# Substitutions in an antibody Fv directed at quinol monooxygenase

Target, quinol monooxygenase: MIIIHATFHVRQENRDLFQTESVPLITGSRMESGNIRYTLYEDPSDRNSFILVEEWKDEKAVQRHRQSAQVTAFMARADLLFDRPTAISCYSARKLPSE

Starting Fv, with VH and VL each numbered sequentially: VH: EVQLEESGGGLVTPGGSLRLSCAASGYTASALVMSWVRQTPEKRLEWVAFIYQLYSFKSYPDTVKGRFTISRDDAKNTLYLQMSSLQSEDTAMYYCTRRYTLESEYWGRGTTLTVSS VL: QAVVTQESALTTSPGETVTLTCRSSTGAVTTLHSANWVQEKPDHLFTGLIGATSYRAAGVPVRFSGSLIGGKAALTITGAQTEDEAIYFCALKYNTHWVFGGGTKLTVL

All structures and outcomes here come from a structural model, so they are plausible predictions that no experiment has checked.

## VH Y to F at position 55 and S to N at position 56

This pair of CDR-H2 substitutions is predicted to stabilize the complex, and the variant becomes the incumbent. VH Y55 donates or accepts a hydrogen bond with target Y38 and lies against H65, R66, V71 and M75. Phenylalanine gives up that bond and the R66 contact but reaches target L25 and F74, while VH L54 gains target F82. A purely nonpolar ring may suit this largely hydrophobic pocket better. Position 56 only grazes target R66 in either form, though its contribution is not isolated.

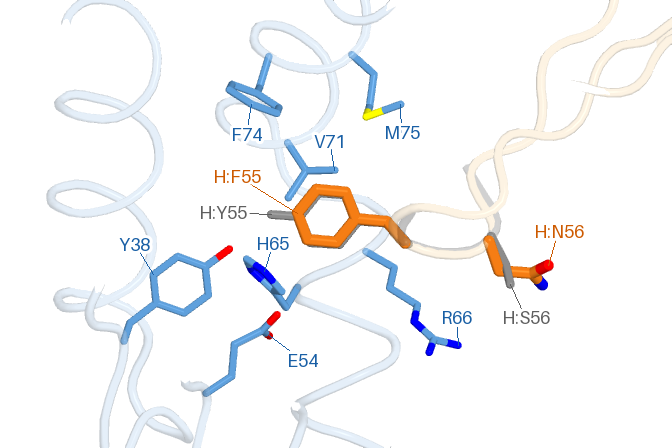
VH Y to F at position 55 and S to N at position 56 near target Y38, H65, V71 and M75, with old side chains gray, new ones orange and target residues blue. The close-ups each come from a single predicted structure, whose polar contacts are dashed; a bond that most other predictions lack is treated as absent in the text.

## VH R to I at position 99, VL S to Y at position 34

Predicted binding is much weaker, and the variant cannot be placed reliably on the target. Both original residues lie at the fringe of target D79. Removing a positive charge near this carboxylate could be costly, as could crowding it with a ring, but neither explanation can be checked without a dependable structure.

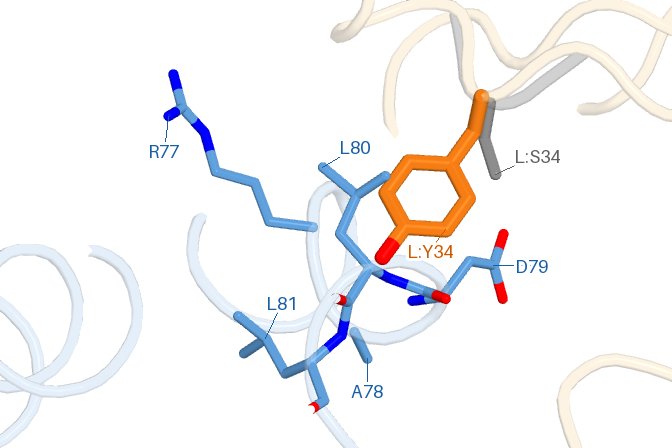
VL S to Y at position 34, overlaid on the earlier design's pose beside target D79 and L80.

## VH M to E at position 34, Y to F at position 52 and Y to Q at position 100, VL K to R at position 93

The combination is predicted to be deleterious. VH F52 lacks the hydroxyl that bonds to target D79 and also loses A78, while VH Q100 retreats from target P85. VL R93 keeps the lysine's salt bridge to D79 and its backbone hydrogen bonds, but fits less closely. VH position 34 makes no consistent target contact, so any effect there is probably indirect.

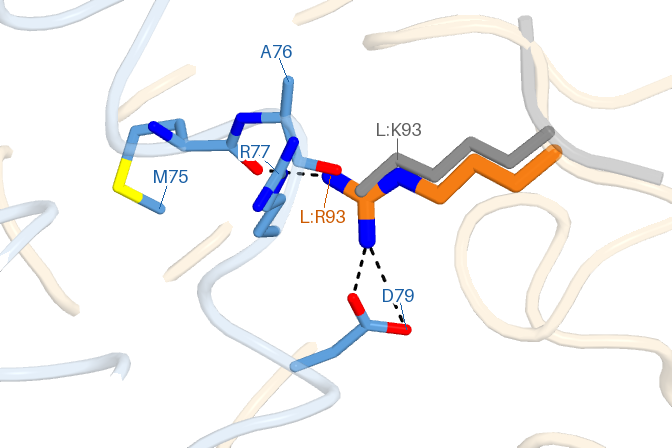
VL K to R at position 93, with target M75, A76 and D79.

## VH Y to K at position 52, VL S to N at position 34

These substitutions are predicted to destabilize the complex severely, leaving no trustworthy binding geometry. In the incumbent, VH Y52 rests against target M75 and A78 and hydrogen-bonds to D79. Lysine could complement the acid but offers no flat face to the helix. The change at VL position 34, also near D79, may share responsibility.

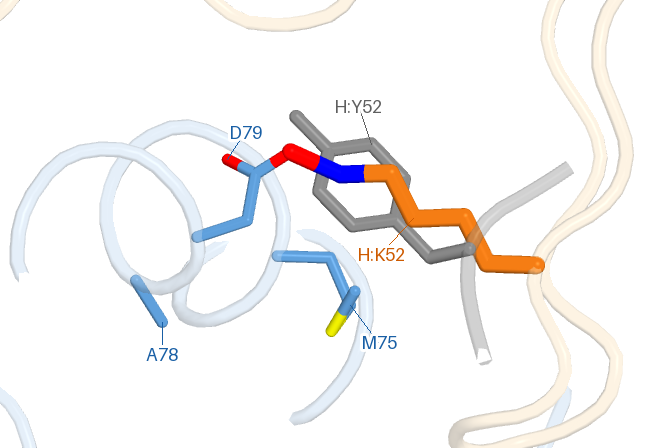
VH Y to K at position 52, with target M75, A78 and D79.

## VH F to W at position 57 and Y to V at position 100

Predicted binding is weaker. VH W57 touches target T72 and M75 just as phenylalanine does, so the larger ring finds no new partner. VH V100 retains the tyrosine's contact with target P85. VH Y52 slips away from target A78, but the contacts otherwise explain little of the decline.

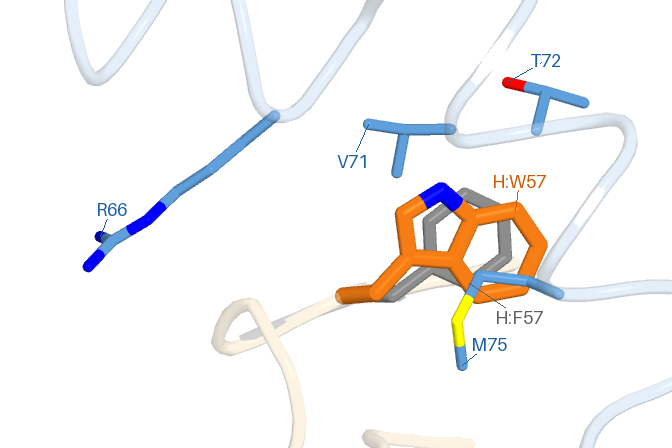
VH F to W at position 57, with target V71, T72 and M75.

## VH Y to F at position 52 and L to P at position 102

This variant is predicted to be neutral, and the incumbent stays. VH F52 loses the hydrogen bond to target D79 but lies against M75, A78, D79 and F82. In CDR-H3, P102 only brushes target R11, where leucine sits closely. The hydroxyl at position 52 thus appears dispensable in this context, provided the ring remains.

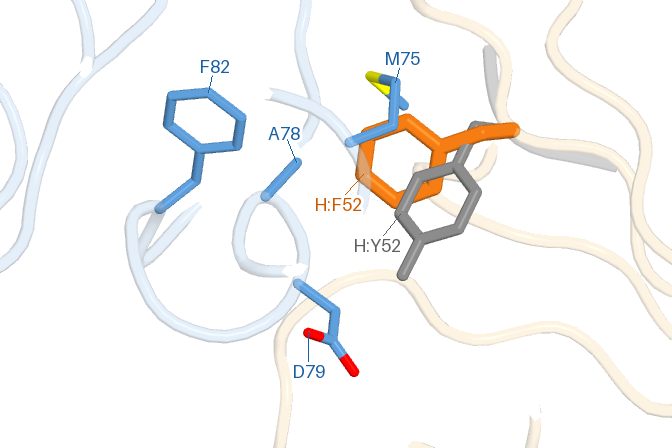
VH Y to F at position 52, with target M75, A78, D79 and F82.

## VH Y to R at position 52 and F to Y at position 55

Together these are predicted to be strongly deleterious, despite new polar interactions. VH R52 forms a salt bridge with target D79 but leaves A78. VH Y55 hydrogen-bonds to target Y38 and E54 but leaves L25 and F74, and both VH L32 and VH L54 lose target F82. The polar bonds seem not to repay the lost hydrophobic contact, perhaps because their groups must first shed water.

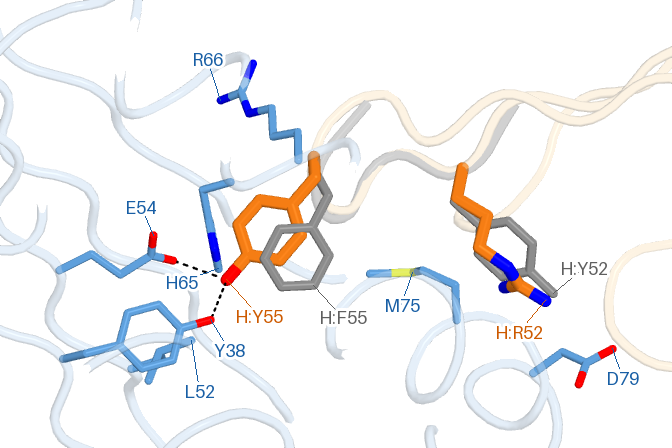
VH F to Y at position 55 and Y to R at position 52, with target Y38, E54, M75 and D79.

## VH L to N at position 54 and T to L at position 101, VL Y to F at position 55

Predicted binding falls sharply. VH L54 nestles among target F8, F74, M75 and F82; asparagine keeps only M75 of these and hydrogen-bonds to T86. VH L101 shifts from target D83 to R84, VL F55 loses the bond to target E13, and VH Y52 loses its bond to D79. A polar amide in an aromatic cluster is a plausible cause, though not an isolated one.

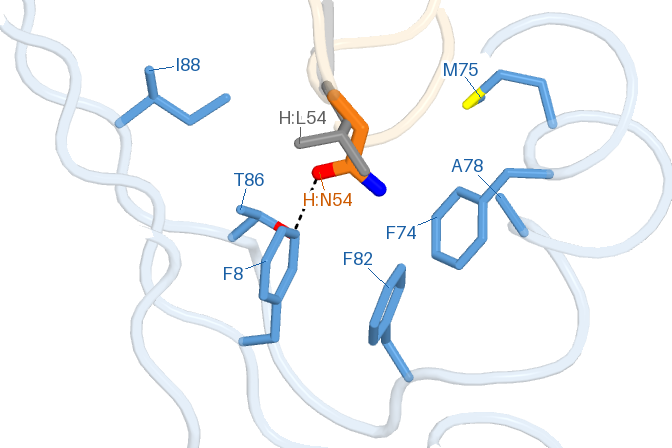
VH L to N at position 54, with target F8, F74, M75, F82 and T86.

## VH R to W at position 99, Y to F at position 100 and T to I at position 101

The altered CDR-H3 is predicted to destabilize the complex greatly, and no credible pose emerges. The original residues approach target D79, P85 and D83, respectively. Making all of them more hydrophobic may be a poor match for this acidic patch.

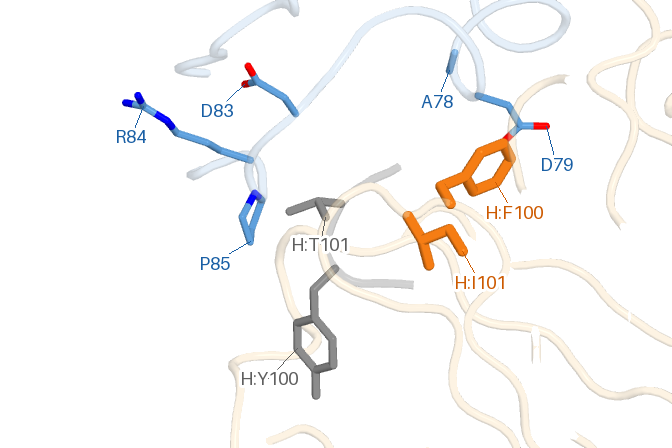
VH Y to F at position 100 and T to I at position 101, overlaid on the earlier design's pose near target D83, R84 and P85.

## VH S to F at position 30, Y to M at position 52 and L to V at position 102, VL S to R at position 34

This set is predicted to be highly deleterious. VH M52 keeps target M75 but loses A78 and the hydrogen bond to D79. VH V102 trades target R11 for L80, and VH F30 remains peripheral. VL R34 reaches target L80 and the backbone of R77, yet VL K93 loosens against A76 and VH L54 loses F82, suggesting that the new contacts displace existing ones.

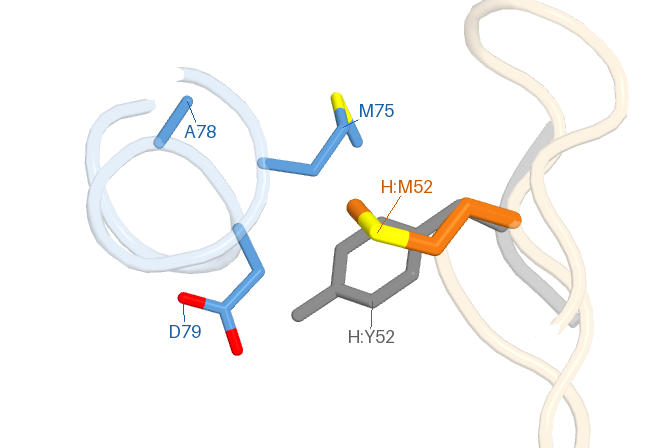
VH Y to M at position 52, with target M75, A78 and D79.

## VH Q to N at position 53, VL T to E at position 31, S to A at position 34 and N to G at position 95

Predicted binding is stronger, and this variant becomes the incumbent. VH N53 preserves the glutamine's hydrogen bonds to the side chain and backbone of target T86, with less surface contact. The VL positions stay marginal, near target A76, D79 and L80, while VH Y52 settles closer against D79. A shorter amide may hold the loop with less loss of flexibility, but these modest contact changes do not identify the source of the gain.

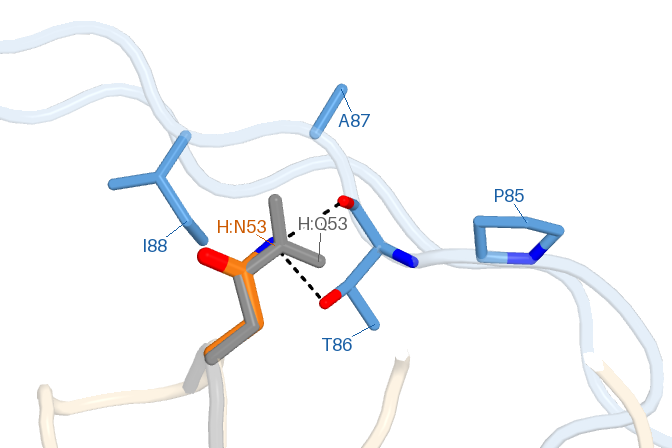
VH Q to N at position 53, with target P85, T86 and I88.

## VL H to N at position 33, Y to I at position 55 and T to N at position 96

These substitutions are predicted to be beneficial, and all are carried into a new incumbent. In CDR-L3, threonine simply touches target A76, whereas N96 adds hydrogen bonds to the backbone of T72 and A76. An amide suits such exposed helical backbone groups and may account for the gain. VL I55 keeps target R11 but forfeits the bond to E13, and VL position 33 stays off the interface. VH L102 gains target D83, while VH L54 loses F8.

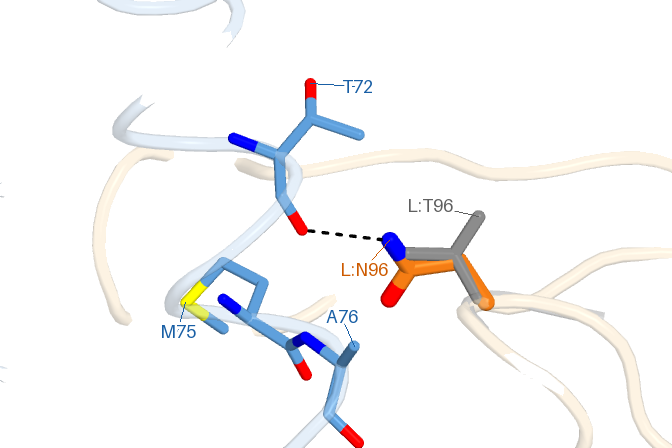
VL T to N at position 96, with target T72, M75 and A76.

## VH F to Y at position 57, VL L to Q at position 32 and A to Y at position 34

The complex is predicted to be markedly destabilized. VH Y57 adds a hydrogen bond to target T72, and VL Q32 and Y34 retain target R77 and L80, respectively. However, VL K93 and W98 both lose close contact with target D79. Bulk at VL position 34 may push the light chain away from this helix.

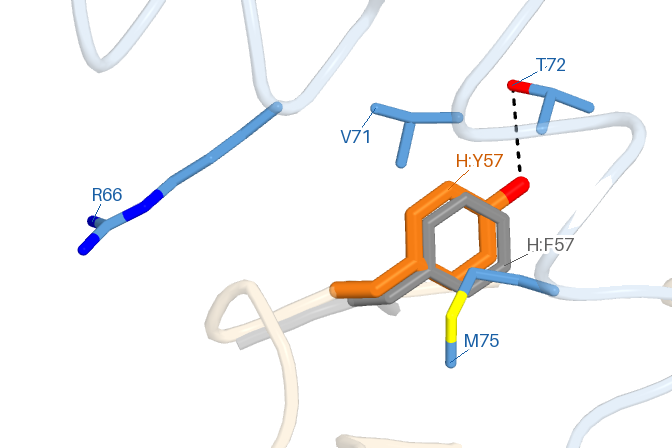
VH F to Y at position 57, with target V71, T72 and M75.

## VH L to M at position 32 and F to I at position 57, VL A to G at position 52

Predicted binding is far weaker. VH I57 abandons target V71, T72 and M75 for R66, and VH M32 loses target T86. VL G52 remains at the margin. Elsewhere, VH Y52 loses target A78, VH L54 exchanges F82 for F8, and VH N53 loses its bond to the T86 side chain. A salt bridge from VH E103 to target R11 apparently cannot offset this disturbance of CDR-H2.

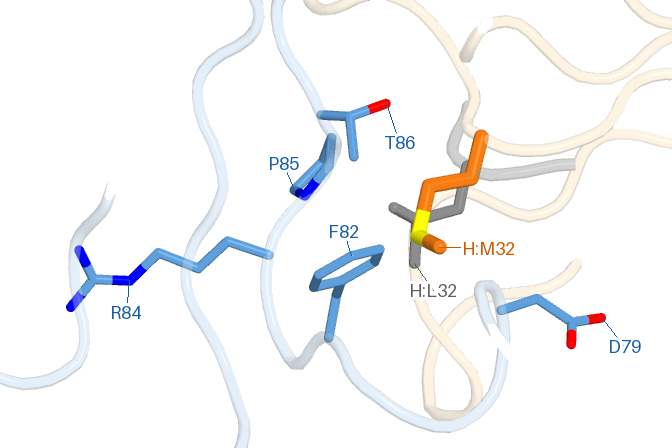
VH L to M at position 32, with target F82, P85 and T86.

## VH F to P at position 55, VL K to R at position 93

This pair is predicted to be severely deleterious, with the binding mode left unresolved. In the incumbent, VH F55 contacts target L25, L52, H65, V71 and M75, and its backbone hydrogen-bonds to R66. Proline cannot fill that space and constrains the loop. Arginine may also disturb the fit of VL position 93 around target D79.

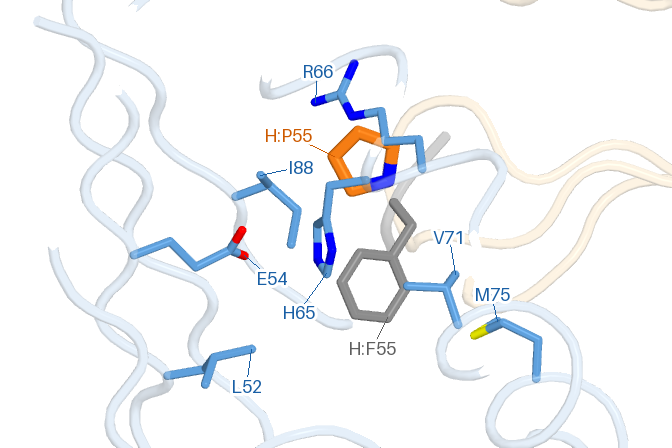
VH F to P at position 55, overlaid on the earlier design's pose near target L52, H65, V71 and M75.

## VL L to Y at position 32 and N to W at position 96

Predicted binding weakens greatly. VL Y32 adds target L80 to its R77 contact. VL W96 covers target T72 and A76 but loses the asparagine's backbone hydrogen bonds. Meanwhile VH L32, T101 and L102 lose target T86, D83 and F82, respectively, as though the larger rings tilt the Fv away from that loop.

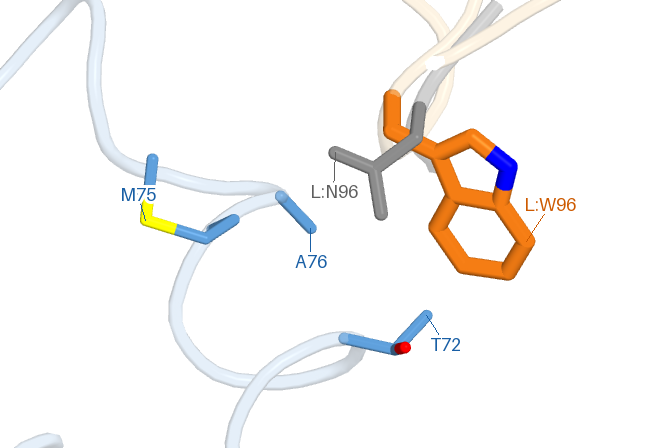
VL N to W at position 96, with target T72, M75 and A76.

## VH F to H at position 55, VL A to V at position 34

These changes are predicted to destabilize the complex. VH H55 keeps target V71, M75 and the backbone bond to R66, but the smaller, more polar ring loses L25, L52 and H65. VL V34 gains target D79 as VL W98 loses it. Both an underfilled pocket and crowding near D79 are plausible.

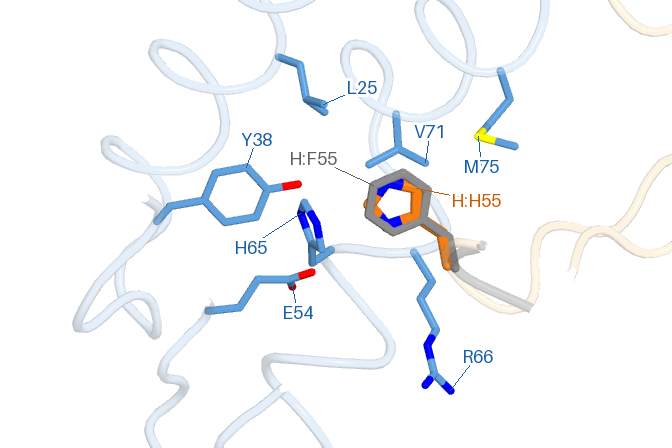
VH F to H at position 55, with target L25, H65, V71 and M75.

## The resulting design and what the target favors

The best design carries VH N53, F55 and N56 with VL E31, N33, A34, I55, G95 and N96. Its modelled interface is confident, and predicted binding is much stronger than for the starting Fv.

Its sequence is: VH: EVQLEESGGGLVTPGGSLRLSCAASGYTASALVMSWVRQTPEKRLEWVAFIYNLFNFKSYPDTVKGRFTISRDDAKNTLYLQMSSLQSEDTAMYYCTRRYTLESEYWGRGTTLTVSS VL: QAVVTQESALTTSPGETVTLTCRSSTGAVTELNAANWVQEKPDHLFTGLIGATSIRAAGVPVRFSGSLIGGKAALTITGAQTEDEAIYFCALKYGNHWVFGGGTKLTVL

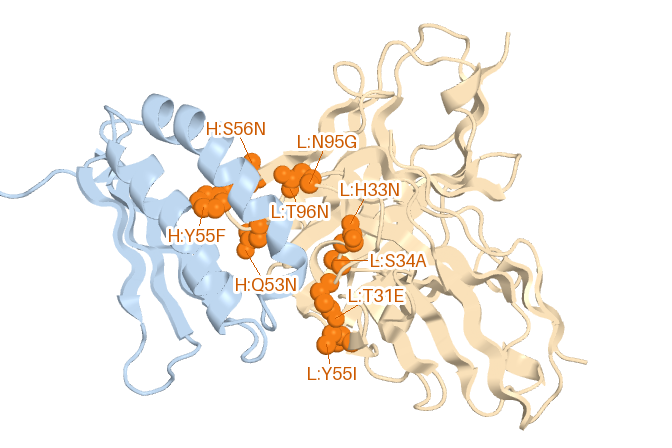
The whole final complex, with the target pale blue, the Fv pale orange and side chains that differ from the start as orange spheres.

Because substitutions come in groups, preferences at single positions are inferences. The predictions favor a hydrophobic CDR-H2 around target M75: an aromatic ring at VH position 52, leucine at 54, and phenylalanine at 55 and 57. VH L32, T101 and L102 cover the target loop from F82 to T86.

The favored polar contacts come from asparagine at VH position 53 against target T86, asparagine at VL position 96 against the helix backbone, and lysine at VL position 93 against target D79. VL W98 also flanks D79, and a small alanine suits nearby VL position 34.

The predictions disfavor polar residues at VH positions 54 and 55, loss of the ring at VH position 52, and extra bulk at VL positions 34 and 96. Variants that replace VH R99 or Y100 also fare poorly. A new hydrogen bond or salt bridge appears not to help when it comes at the expense of the hydrophobic fit.